The target is the DUF6876 domain-containing protein from Alphaproteobacteria, and the binder is an antibody Fv, its heavy chain marked H: and its light chain L:, each numbered sequentially; residues without a prefix belong to the target.

Target sequence: MDKTEIGQFKNELAQFNGAERFYRHPMNQQILFTDGVKFFAERAGAFWLLDILATELNEIRKVEEFIVVRLNVTGSKAVLISDDGNDNVLHTKNISLTDAPEGEWKFYMVVADRDANDRVTMTTIMLPSEY

Starting binder, the first baseline: VH: EVQLQQSGAELVKPGASVKLSCTASGFTITNSTMHWVKQRPEQGLEWIGRIYPRKGDIKYDPKFQGKATITADTSSNTAYLQLSSLTSEDTAVYYCARRFLMDYWGQGTTLTVSS VL: DIVLTQSQKFMSTSVGDRVSVTCKASQNSRIFFAWYQQKPGQSPKALIYSAFFQKSGVPDRFTGSGSGTDFTLTISNVQSEDLAEYFCQQQTRETYTFGGGTKLEIK

Predicted starting complex, target first:
């Protein structure tokens, strides 16, 4: 994806201002993601990101109601950094090879439901524009 | 087994201040957003504000800025709403609710401001 | 500034009926759109989260739907215990806004 295509992609992502549908992660039934996140994953070839979020952050999302996720892509490498929205880093992962487009890509993971025992049962991954 | 127990009804005079309490059991408020909501029959539900004790995050609806003060005491697991310079417009039922999604509400406290 | 409008303040129905409560938002907000039930003399109880999903323990007859800025709570096979006021609600990181409410009466 070249520089012009990345600019168009960012503009398209900004048009997602609310979800029409929600999708359940195939390997973690407690993770939902929005139309906009699905669109990102398809266009950027980045369903692996959703897999990382659904697995490596699975215990973290149960104690943190709101998580900011940043994917910083430089060349073919990336750094995934997640924080609590208050400058406290919760998780960091280096990604040695990716075809994801260059730039910073931002997501939220937000608790959507709890059971009668106050345990988190659902977390939704979304774009900032959908929040 | 989650419970939010609110303080009893209050009858106060205009110009006074009042402090309402909301005590949690079955969870700790330290890692929970705690909200206050005002309800009047003809004006419905109005969000007053929230506190997140661990993060020190306090936010008010602009309508209640200067009127309401939200605090928390994590050692007693209690959230507080203080209302100042009371008028008849402050006569309402006040609810506390927990968590970002407001999934559980207290029983409500009736405040009556009358001369 | 999100404004939630419930244009019907009162609705009347019978046990076994299907009823729909509507809410119009000034901006698209489906992800953090919720429905609450308040029975007489009780505090509000959450029914629907993210516009579409039932809270744990809520009967299947309560369903949520939405398109654009128009949202609907549908109660199928209405029961006598569904006598309540129903509120839509939307939140952001900054504010929480409620609709004006719809009182459901059951004959």
């Amino acid at each position: 994806m070249d520089k012009t295509e990345i600019g168009q992609f960012k503009n398209e992502l900004a048009q997602f201002n609310g979800a029409e549908r929600f999708y359940r992660h195939p390997m973690n039934q407690q993770i939902l993601f929005t139309d906009g996140v699905k669109f990102f994953a398809e266009r950027a070839g980045a369903f692996w990101l959703l897999d990382i979020l659904a697995t490596e952050l699975n215990e973290i999302r149960k104690v943190e109601e709101f998580i900011v996720v940043r994917l910083n892509v430089t060349g073919s490498k990336a750094v995934l950094i997640s924080d609590d929205g208050n400058d406290n880093v919760l998780h960091t992962k280096n990604i040695s090879l990716t075809d994801a487009p260059e730039g910073e890509w931002k997501f939220y993971m937000v608790v959507a439901d709890r059971d009668a025992n106050d345990r988190v049962t659902m977390t939704t991954i979304m774009l900032p524009s959908e929040y | 087994e989650v419970q939010l127990q609110q303080s009893g009804a209050e009858l106060v005079k205009p110009g006074a201040s009042v402090k309402l309490s909301c005590t949690a059991s079955g969870f700790t408020i330290t890692n929970s957003t705690m909200h206050w909501v005002k309800q009047r029959p003809e004006q419905g539900l109005e969000w007053i504000g929230r506190i997140y004790p661990r993060k020190g995050d306090i936010k008010y609806d602009p309508k209640f800025q200067g009127k309401a003060t939200i605090t928390a005491d994590t050692s007693s697991n209690t959230a507080y709403l203080q209302l100042s310079s009371l008028t008849s417009e402050d006569t309402a039922v006040y609810y506390c609710a927990r968590r970002f999604l407001m999934d559980y509400w207290g029983q409500g406290t009736t405040l009556t401001v009358s001369s | 500034d999100i404004v939630l409008t419930q244009s019907q303040k009162f609705m009347s129905t019978s046990v076994g009926d299907r009823v729909s409560v509507t809410c119009k938002a000034s901006q698209n907000s489906r992800i953090f759109f919720a429905w609450y039930q308040q029975k007489p003399g009780q505090s509000p109880k959450a029914l629907i989260y993210s516009a579409f999903f039932q809270k744990s323990g809520v009967p299947d007859r309560f369903t949520g739907s939405g398109s654009g800025t128009d949202f609907t709570l549908t109660i199928s096979n209405v029961q006598s215990e569904d006598l309540a006021e129903y509120f839509c609600q939307q939140q952001t990181r900054e504010t929480y806004t409620f609709g004006g409410g719809t009182k459901l009466e059951i004959k």

Every structure and every binding outcome below is computed from models, not measured, so take each one as a prediction.

## Round 1: L:Phe32 to Lys

**Problem:** Would the mutation L:Phe32 to Lys strengthen how the binder grips the target?

**Solution:** No, it is predicted to weaken the grip, and by a large margin. The baseline stays as it is. L:Phe32 sits in the first light-chain binding loop (CDR-L1), where its ring packs against the target's Val110, Met126 and Tyr131. With Lys there, the model finds no placement we can trust, so the new contacts can't be read. A likely reason is that a charged side chain suits this largely greasy patch poorly.

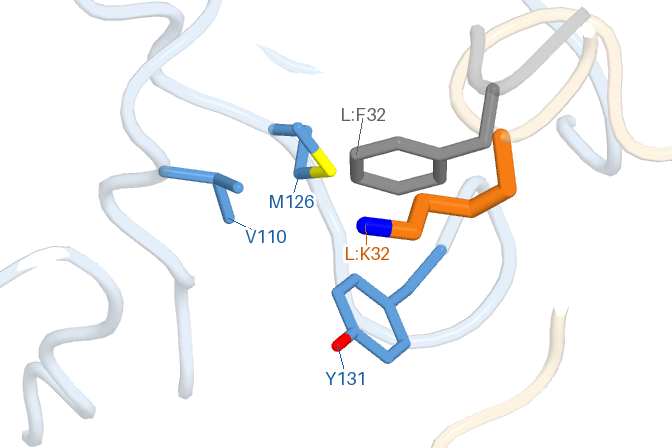
L:Phe32 to Lys, with the old side chain in gray, the new one in orange and the target's Val110, Met126 and Tyr131 in blue. Each close-up shows one of several predicted models, with close polar atoms joined by dashes; the discussion ignores those that don't recur across predictions.

## Round 2: L:Ile31 to Phe

**Problem:** If we make the mutation L:Ile31 to Phe, do we lose affinity?

**Solution:** Yes, predicted affinity falls, and steeply. We keep the baseline. L:Ile31, next door in CDR-L1, touches a whole ring of target residues: Ala19, Phe22, Thr34, Met126 and Glu130. Phe is just as greasy but larger, and the model can't place the variant reliably. Perhaps the space between those neighbors is simply too small for an aromatic ring.

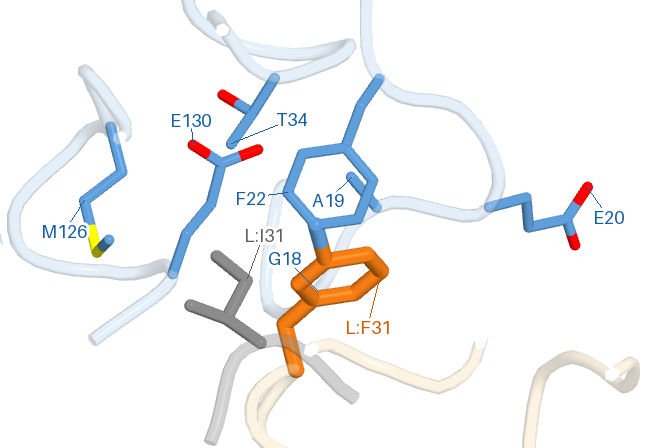
L:Ile31 to Phe, shown with the target's Gly18, Ala19, Glu20, Phe22, Thr34, Met126 and Glu130.

## Round 3: L:Thr92 to Ile

**Problem:** May I ask you to tell me whether the L:Thr92 to Ile variant binds the target less or more avidly than the baseline?

**Solution:** More avidly, according to the prediction, by a plain margin. Ile92 joins the baseline. The puzzle is that L:Thr92, in the third light-chain loop (CDR-L3), only grazes the target's Tyr131, and Ile92 makes no lasting contact at all. Elsewhere, the backbone of L:Arg30 gains a hydrogen bond with the backbone of Gly18, while H:Arg98 stops packing on Asp118 and L:Arg93 stops packing on Phe66. These contacts don't explain the gain.

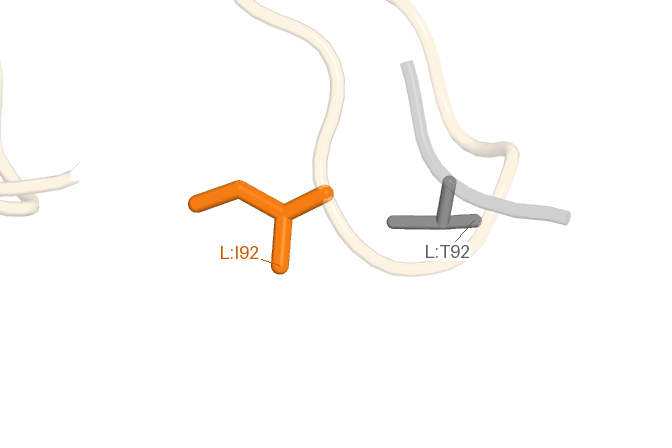
L:Thr92 to Ile, with no target residue close enough to be drawn.

## Round 4: L:Arg30 to Asp

**Problem:** Is binding to the target preserved, improved, or reduced following the mutation L:Arg30 to Asp?

**Solution:** Reduced, the model says, and heavily. The baseline is unchanged. L:Arg30, in CDR-L1, lies against the target's Glu20 and Phe22, and its backbone bonds to that of Gly18. Asp swaps a positive charge for a negative one, and the variant's pose can't be relied on. The probable trouble is charge: Asp would face the acidic Glu20 with a like charge, where Arg offers an opposite one.

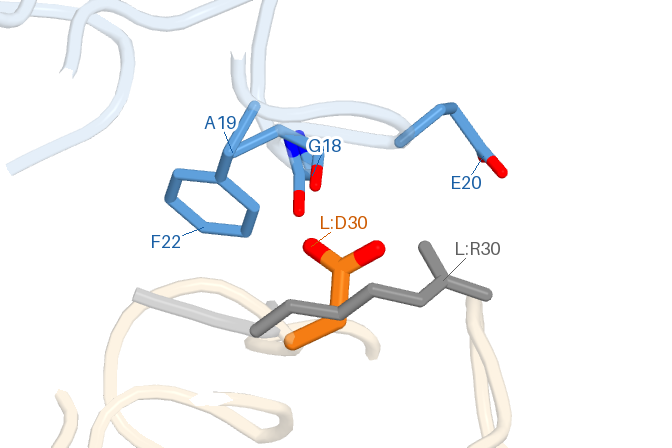
L:Arg30 to Asp, with the variant laid onto the earlier design's pose beside the target's Gly18, Ala19, Glu20 and Phe22.

## Round 5: H:Leu101 to Phe

**Problem:** Will the mutation H:Leu101 to Phe let the binder engage the target more strongly?

**Solution:** No, it is expected to bind much less strongly. The mutation is dropped. H:Leu101 belongs to the third heavy-chain loop (CDR-H3) and packs on the target's Ala112. Phe101 still reaches Ala112 and adds Val111, so on contacts alone we might have hoped for a gain. The listed contacts don't account for the loss; the extra bulk may strain the fit in a way they don't show.

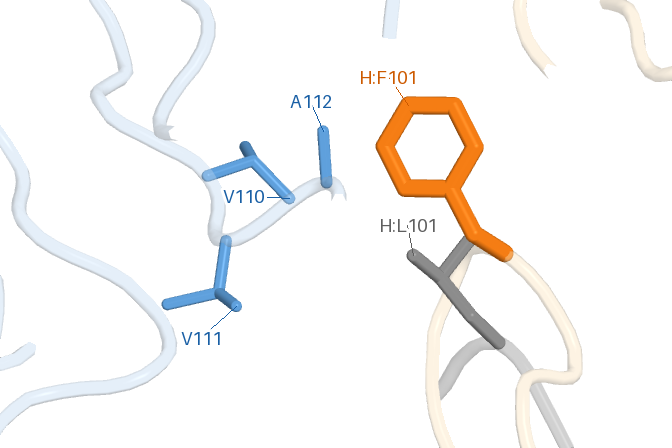
H:Leu101 to Phe, shown with the target's Val110, Val111 and Ala112.

## Round 6: L:Asn28 to Ser and L:Phe32 to Trp

**Problem:** Would L:Asn28 to Ser together with L:Phe32 to Trp be a gain or a loss for binding to the target?

**Solution:** A loss, by prediction, and a large one. The baseline holds. Both positions are in CDR-L1. L:Asn28 lightly brushes the target's Asn17, Gly18 and Glu20; L:Phe32 packs on Val110, Met126 and Tyr131. Neither replacement can be placed with confidence. Trp keeps the aromatic character but is bigger than Phe, so crowding is one possible cause. Because the two mutations arrive together, we can't say which does the harm.

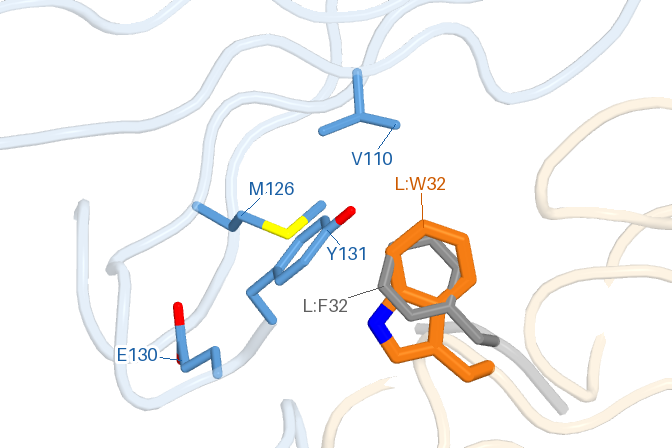
L:Phe32 to Trp, shown with the target's Val110, Met126, Glu130 and Tyr131.

## Round 7: H:Arg99 to Gly

**Problem:** Would the mutation H:Arg99 to Gly strengthen how the binder grips the target?

**Solution:** Yes, it is predicted to strengthen binding, plainly so. Gly99 is carried forward. That may surprise you, because H:Arg99, in CDR-H3, forms salt bridges with the target's Glu65 and Asp118, and Gly merely grazes Glu65. But Arg99 also sits near Arg114, positive beside positive. With it gone, H:Asp103 forms a salt bridge with Arg114, and H:Leu101 picks up packing on Val111 and Asp113. Relief from that repulsion plausibly outweighs the lost bridges.

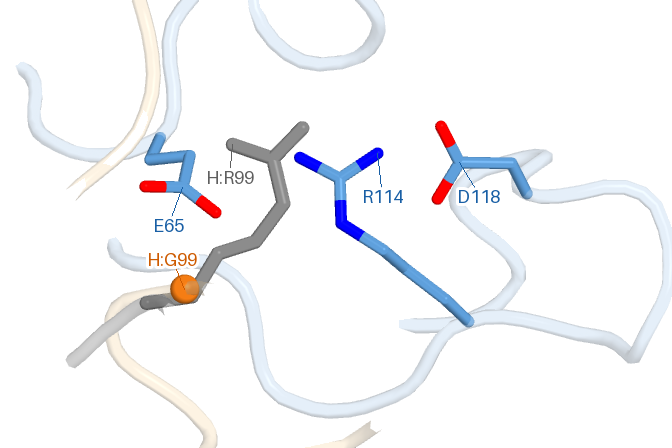
H:Arg99 to Gly, shown with the target's Glu65, Arg114 and Asp118.

## Round 8: H:Arg98 to Trp

**Problem:** If we make the mutation H:Arg98 to Trp, do we lose affinity?

**Solution:** No, predicted affinity is kept, at about the same level. With no clear gain, the baseline keeps its Arg. H:Arg98, in CDR-H3, has a salt bridge with the target's Asp118 but lies close to the like-charged Arg114. Trp98 gives up the bridge and packs on Arg114 instead. Around it, H:Arg54 gains a salt bridge with Glu64 and H:Ser32 a hydrogen bond to Glu65, while H:Val2 leaves Asp118. The gains and losses may roughly cancel.

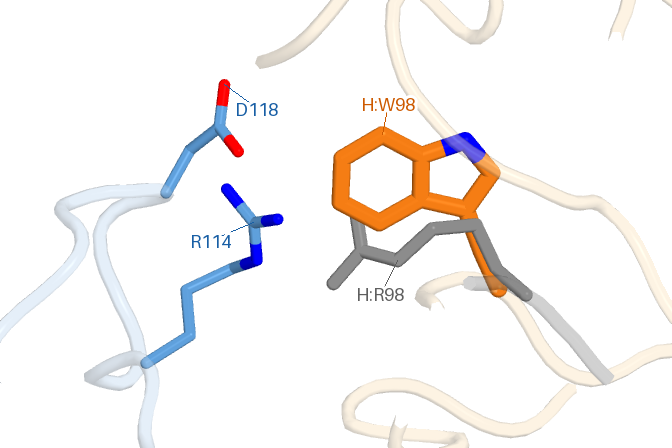
H:Arg98 to Trp, shown with the target's Arg114 and Asp118.

## Round 9: L:Phe52 to Tyr and L:Glu94 to Leu

**Problem:** May I ask you to tell me whether the variant with L:Phe52 to Tyr and L:Glu94 to Leu binds the target less or more avidly than the baseline?

**Solution:** Less avidly, in the prediction, by a plain margin. Neither mutation is kept. L:Phe52, in the second light-chain loop (CDR-L2), packs on the target's Phe22, and Tyr52 does the same. L:Glu94, in CDR-L3, only skims Tyr131, as does Leu94. The visible change is farther off: H:Asp103 loses its salt bridge with Arg114, though H:Arg54 gains one with Glu64. That lost bridge may contribute, but the two mutations can't be separated.

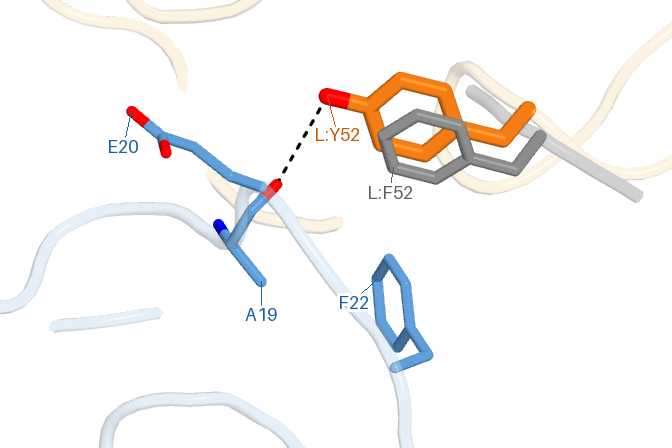
L:Phe52 to Tyr, shown with the target's Ala19, Glu20 and Phe22.

## Round 10: L:Phe32 to Ile

**Problem:** Is binding to the target preserved, improved, or reduced following the mutation L:Phe32 to Ile?

**Solution:** Reduced, plainly, on the model's account. Phe32 stays in the baseline. We are back at the CDR-L1 ring that packs on the target's Val110, Met126 and Tyr131. Ile is greasy too, yet it holds only Tyr131. New contacts appear on the heavy chain, including a hydrogen bond from the backbone of H:Phe100 to Glu65, but they evidently don't make up the difference. The smaller side chain probably fills this patch less well.

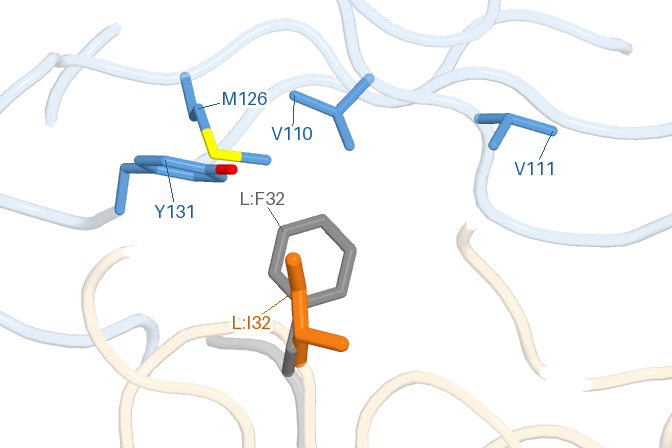
L:Phe32 to Ile, shown with the target's Val110, Val111, Met126 and Tyr131.

## Round 11: H:Leu101 to Trp

**Problem:** Will the mutation H:Leu101 to Trp let the binder engage the target more strongly?

**Solution:** No, far less strongly, as modelled. The baseline retains Leu101. In this CDR-H3 spot, Leu packs on the target's Val111, Ala112 and Asp113; Trp, though larger, keeps only Ala112. The whole binder shifts: H:Arg54 and H:Lys55 find new packing on Asp84, Gly85 and Asn86, while L:Ile31 comes away from Phe22 and Thr34. Trp101 is likely too bulky for the earlier pose to survive.

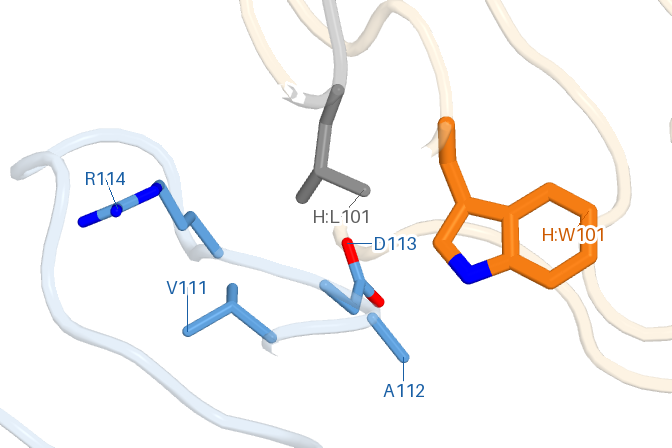
H:Leu101 to Trp, shown with the target's Val111, Ala112, Asp113 and Arg114.

## Round 12: H:Leu101 to Ala and L:Ser29 to His

**Problem:** Would H:Leu101 to Ala together with L:Ser29 to His be a gain or a loss for binding to the target?

**Solution:** A gain, by prediction, and a plain one. Both mutations enter the baseline. In CDR-H3, Ala101 gives up most of Leu's packing and just touches the target's Ala112. In CDR-L1, L:Ser29 barely met Asn17 and Gly18, whereas His29 packs on Gly18 and its side chain hydrogen-bonds to the backbone of Glu130. H:Arg54 also gains a salt bridge with Glu64. His29's new contacts may help, but the pair was tried together, so the credit can't be divided.

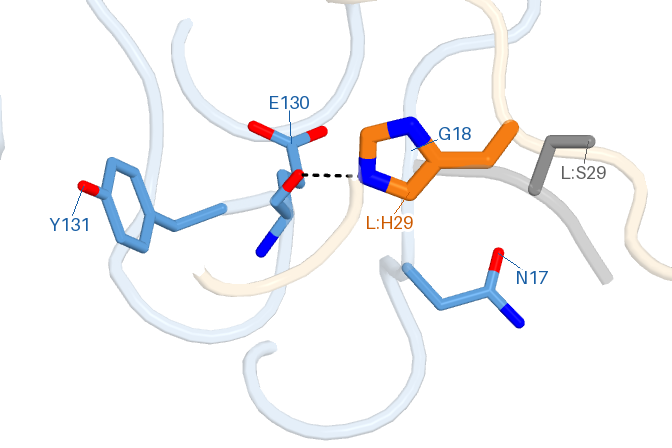
L:Ser29 to His, shown with the target's Asn17, Gly18, Glu130 and Tyr131.

## Round 13: H:Phe100 to Trp

**Problem:** Would the mutation H:Phe100 to Trp strengthen how the binder grips the target?

**Solution:** No, the grip is predicted to weaken, by a plain margin. Phe100 remains. This CDR-H3 residue packs on the target's Glu65 and Val110, and its backbone hydrogen-bonds to Glu65. Trp100 keeps all of that and adds Tyr131. Yet L:Ile31 loses its backbone-to-backbone hydrogen bond with Gly18. The local contacts don't explain the result; the larger ring may disturb the fit elsewhere.

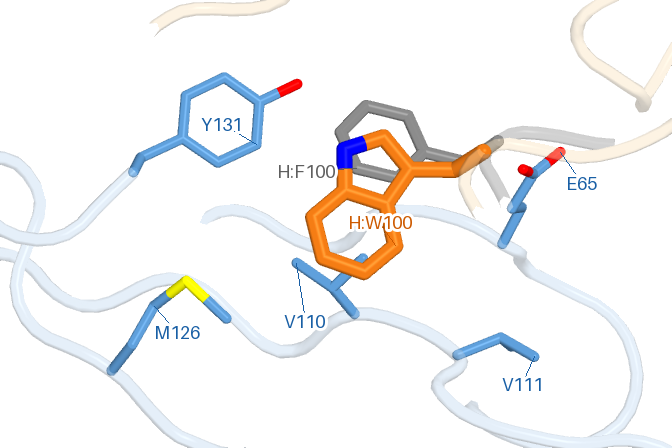
H:Phe100 to Trp, shown with the target's Glu65, Val110, Val111, Met126 and Tyr131.

## Round 14: L:His29 to Asp

**Problem:** If we make the mutation L:His29 to Asp, do we lose affinity?

**Solution:** Yes, predicted affinity falls plainly. His29 stays. In CDR-L1, His packs on the target's Gly18 and its side chain hydrogen-bonds to the backbone of Glu130. Asp29 only grazes Gly18, Glu130 and Tyr131. L:Arg30 also stops packing on Phe22, and L:Ile31 loses its backbone bond with Gly18. A negative charge beside the acidic Glu130 is a plausible culprit.

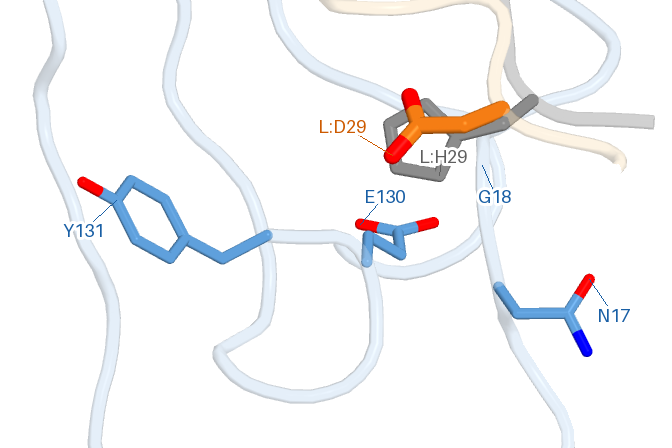
L:His29 to Asp, shown with the target's Asn17, Gly18, Glu130 and Tyr131.

## What this target wants from a binder

The best design is the baseline from round 12, carrying L:Thr92 to Ile, H:Arg99 to Gly, H:Leu101 to Ala and L:Ser29 to His. It is predicted to bind far better than the starting binder.

Best design: VH: EVQLQQSGAELVKPGASVKLSCTASGFTITNSTMHWVKQRPEQGLEWIGRIYPRKGDIKYDPKFQGKATITADTSSNTAYLQLSSLTSEDTAVYYCARGFAMDYWGQGTTLTVSS VL: DIVLTQSQKFMSTSVGDRVSVTCKASQNHRIFFAWYQQKPGQSPKALIYSAFFQKSGVPDRFTGSGSGTDFTLTISNVQSEDLAEYFCQQQIRETYTFGGGTKLEIK

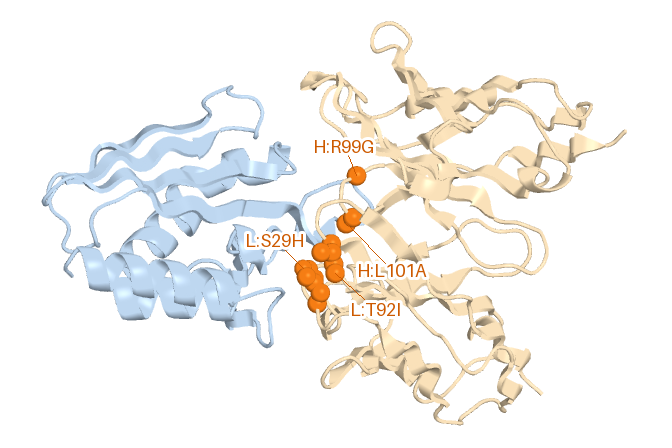
The whole final complex, with the target in pale blue, the binder in pale orange and the side chains that differ from the start as orange spheres.

The predictions favor a snug, greasy center on the light chain. At L:32 they favor Phe, over the Val110, Met126 and Tyr131 patch: Lys and Ile both do worse, as does Trp, though Trp was tried only alongside another mutation. At L:31, keep Ile and avoid the larger Phe.

Around that center, match charge. L:Arg30 suits acidic Glu20, and Asp there is heavily disfavored. At L:29, His is favored over Asp; whether it beats the original Ser by itself remains open.

On the heavy chain, restraint pays. Gly is favored over Arg at H:99, near Arg114, while H:98 tolerates Arg or Trp about equally. At H:101, avoid Phe and Trp; Ala is acceptable in the best design, though its own share of that gain is unknown. At H:100, keep Phe rather than Trp, even though Trp touches more of the target.

Ile at L:92 is favored without a contact to explain it. So count contacts, but don't trust the count alone: here, fit and charge often seem to matter more.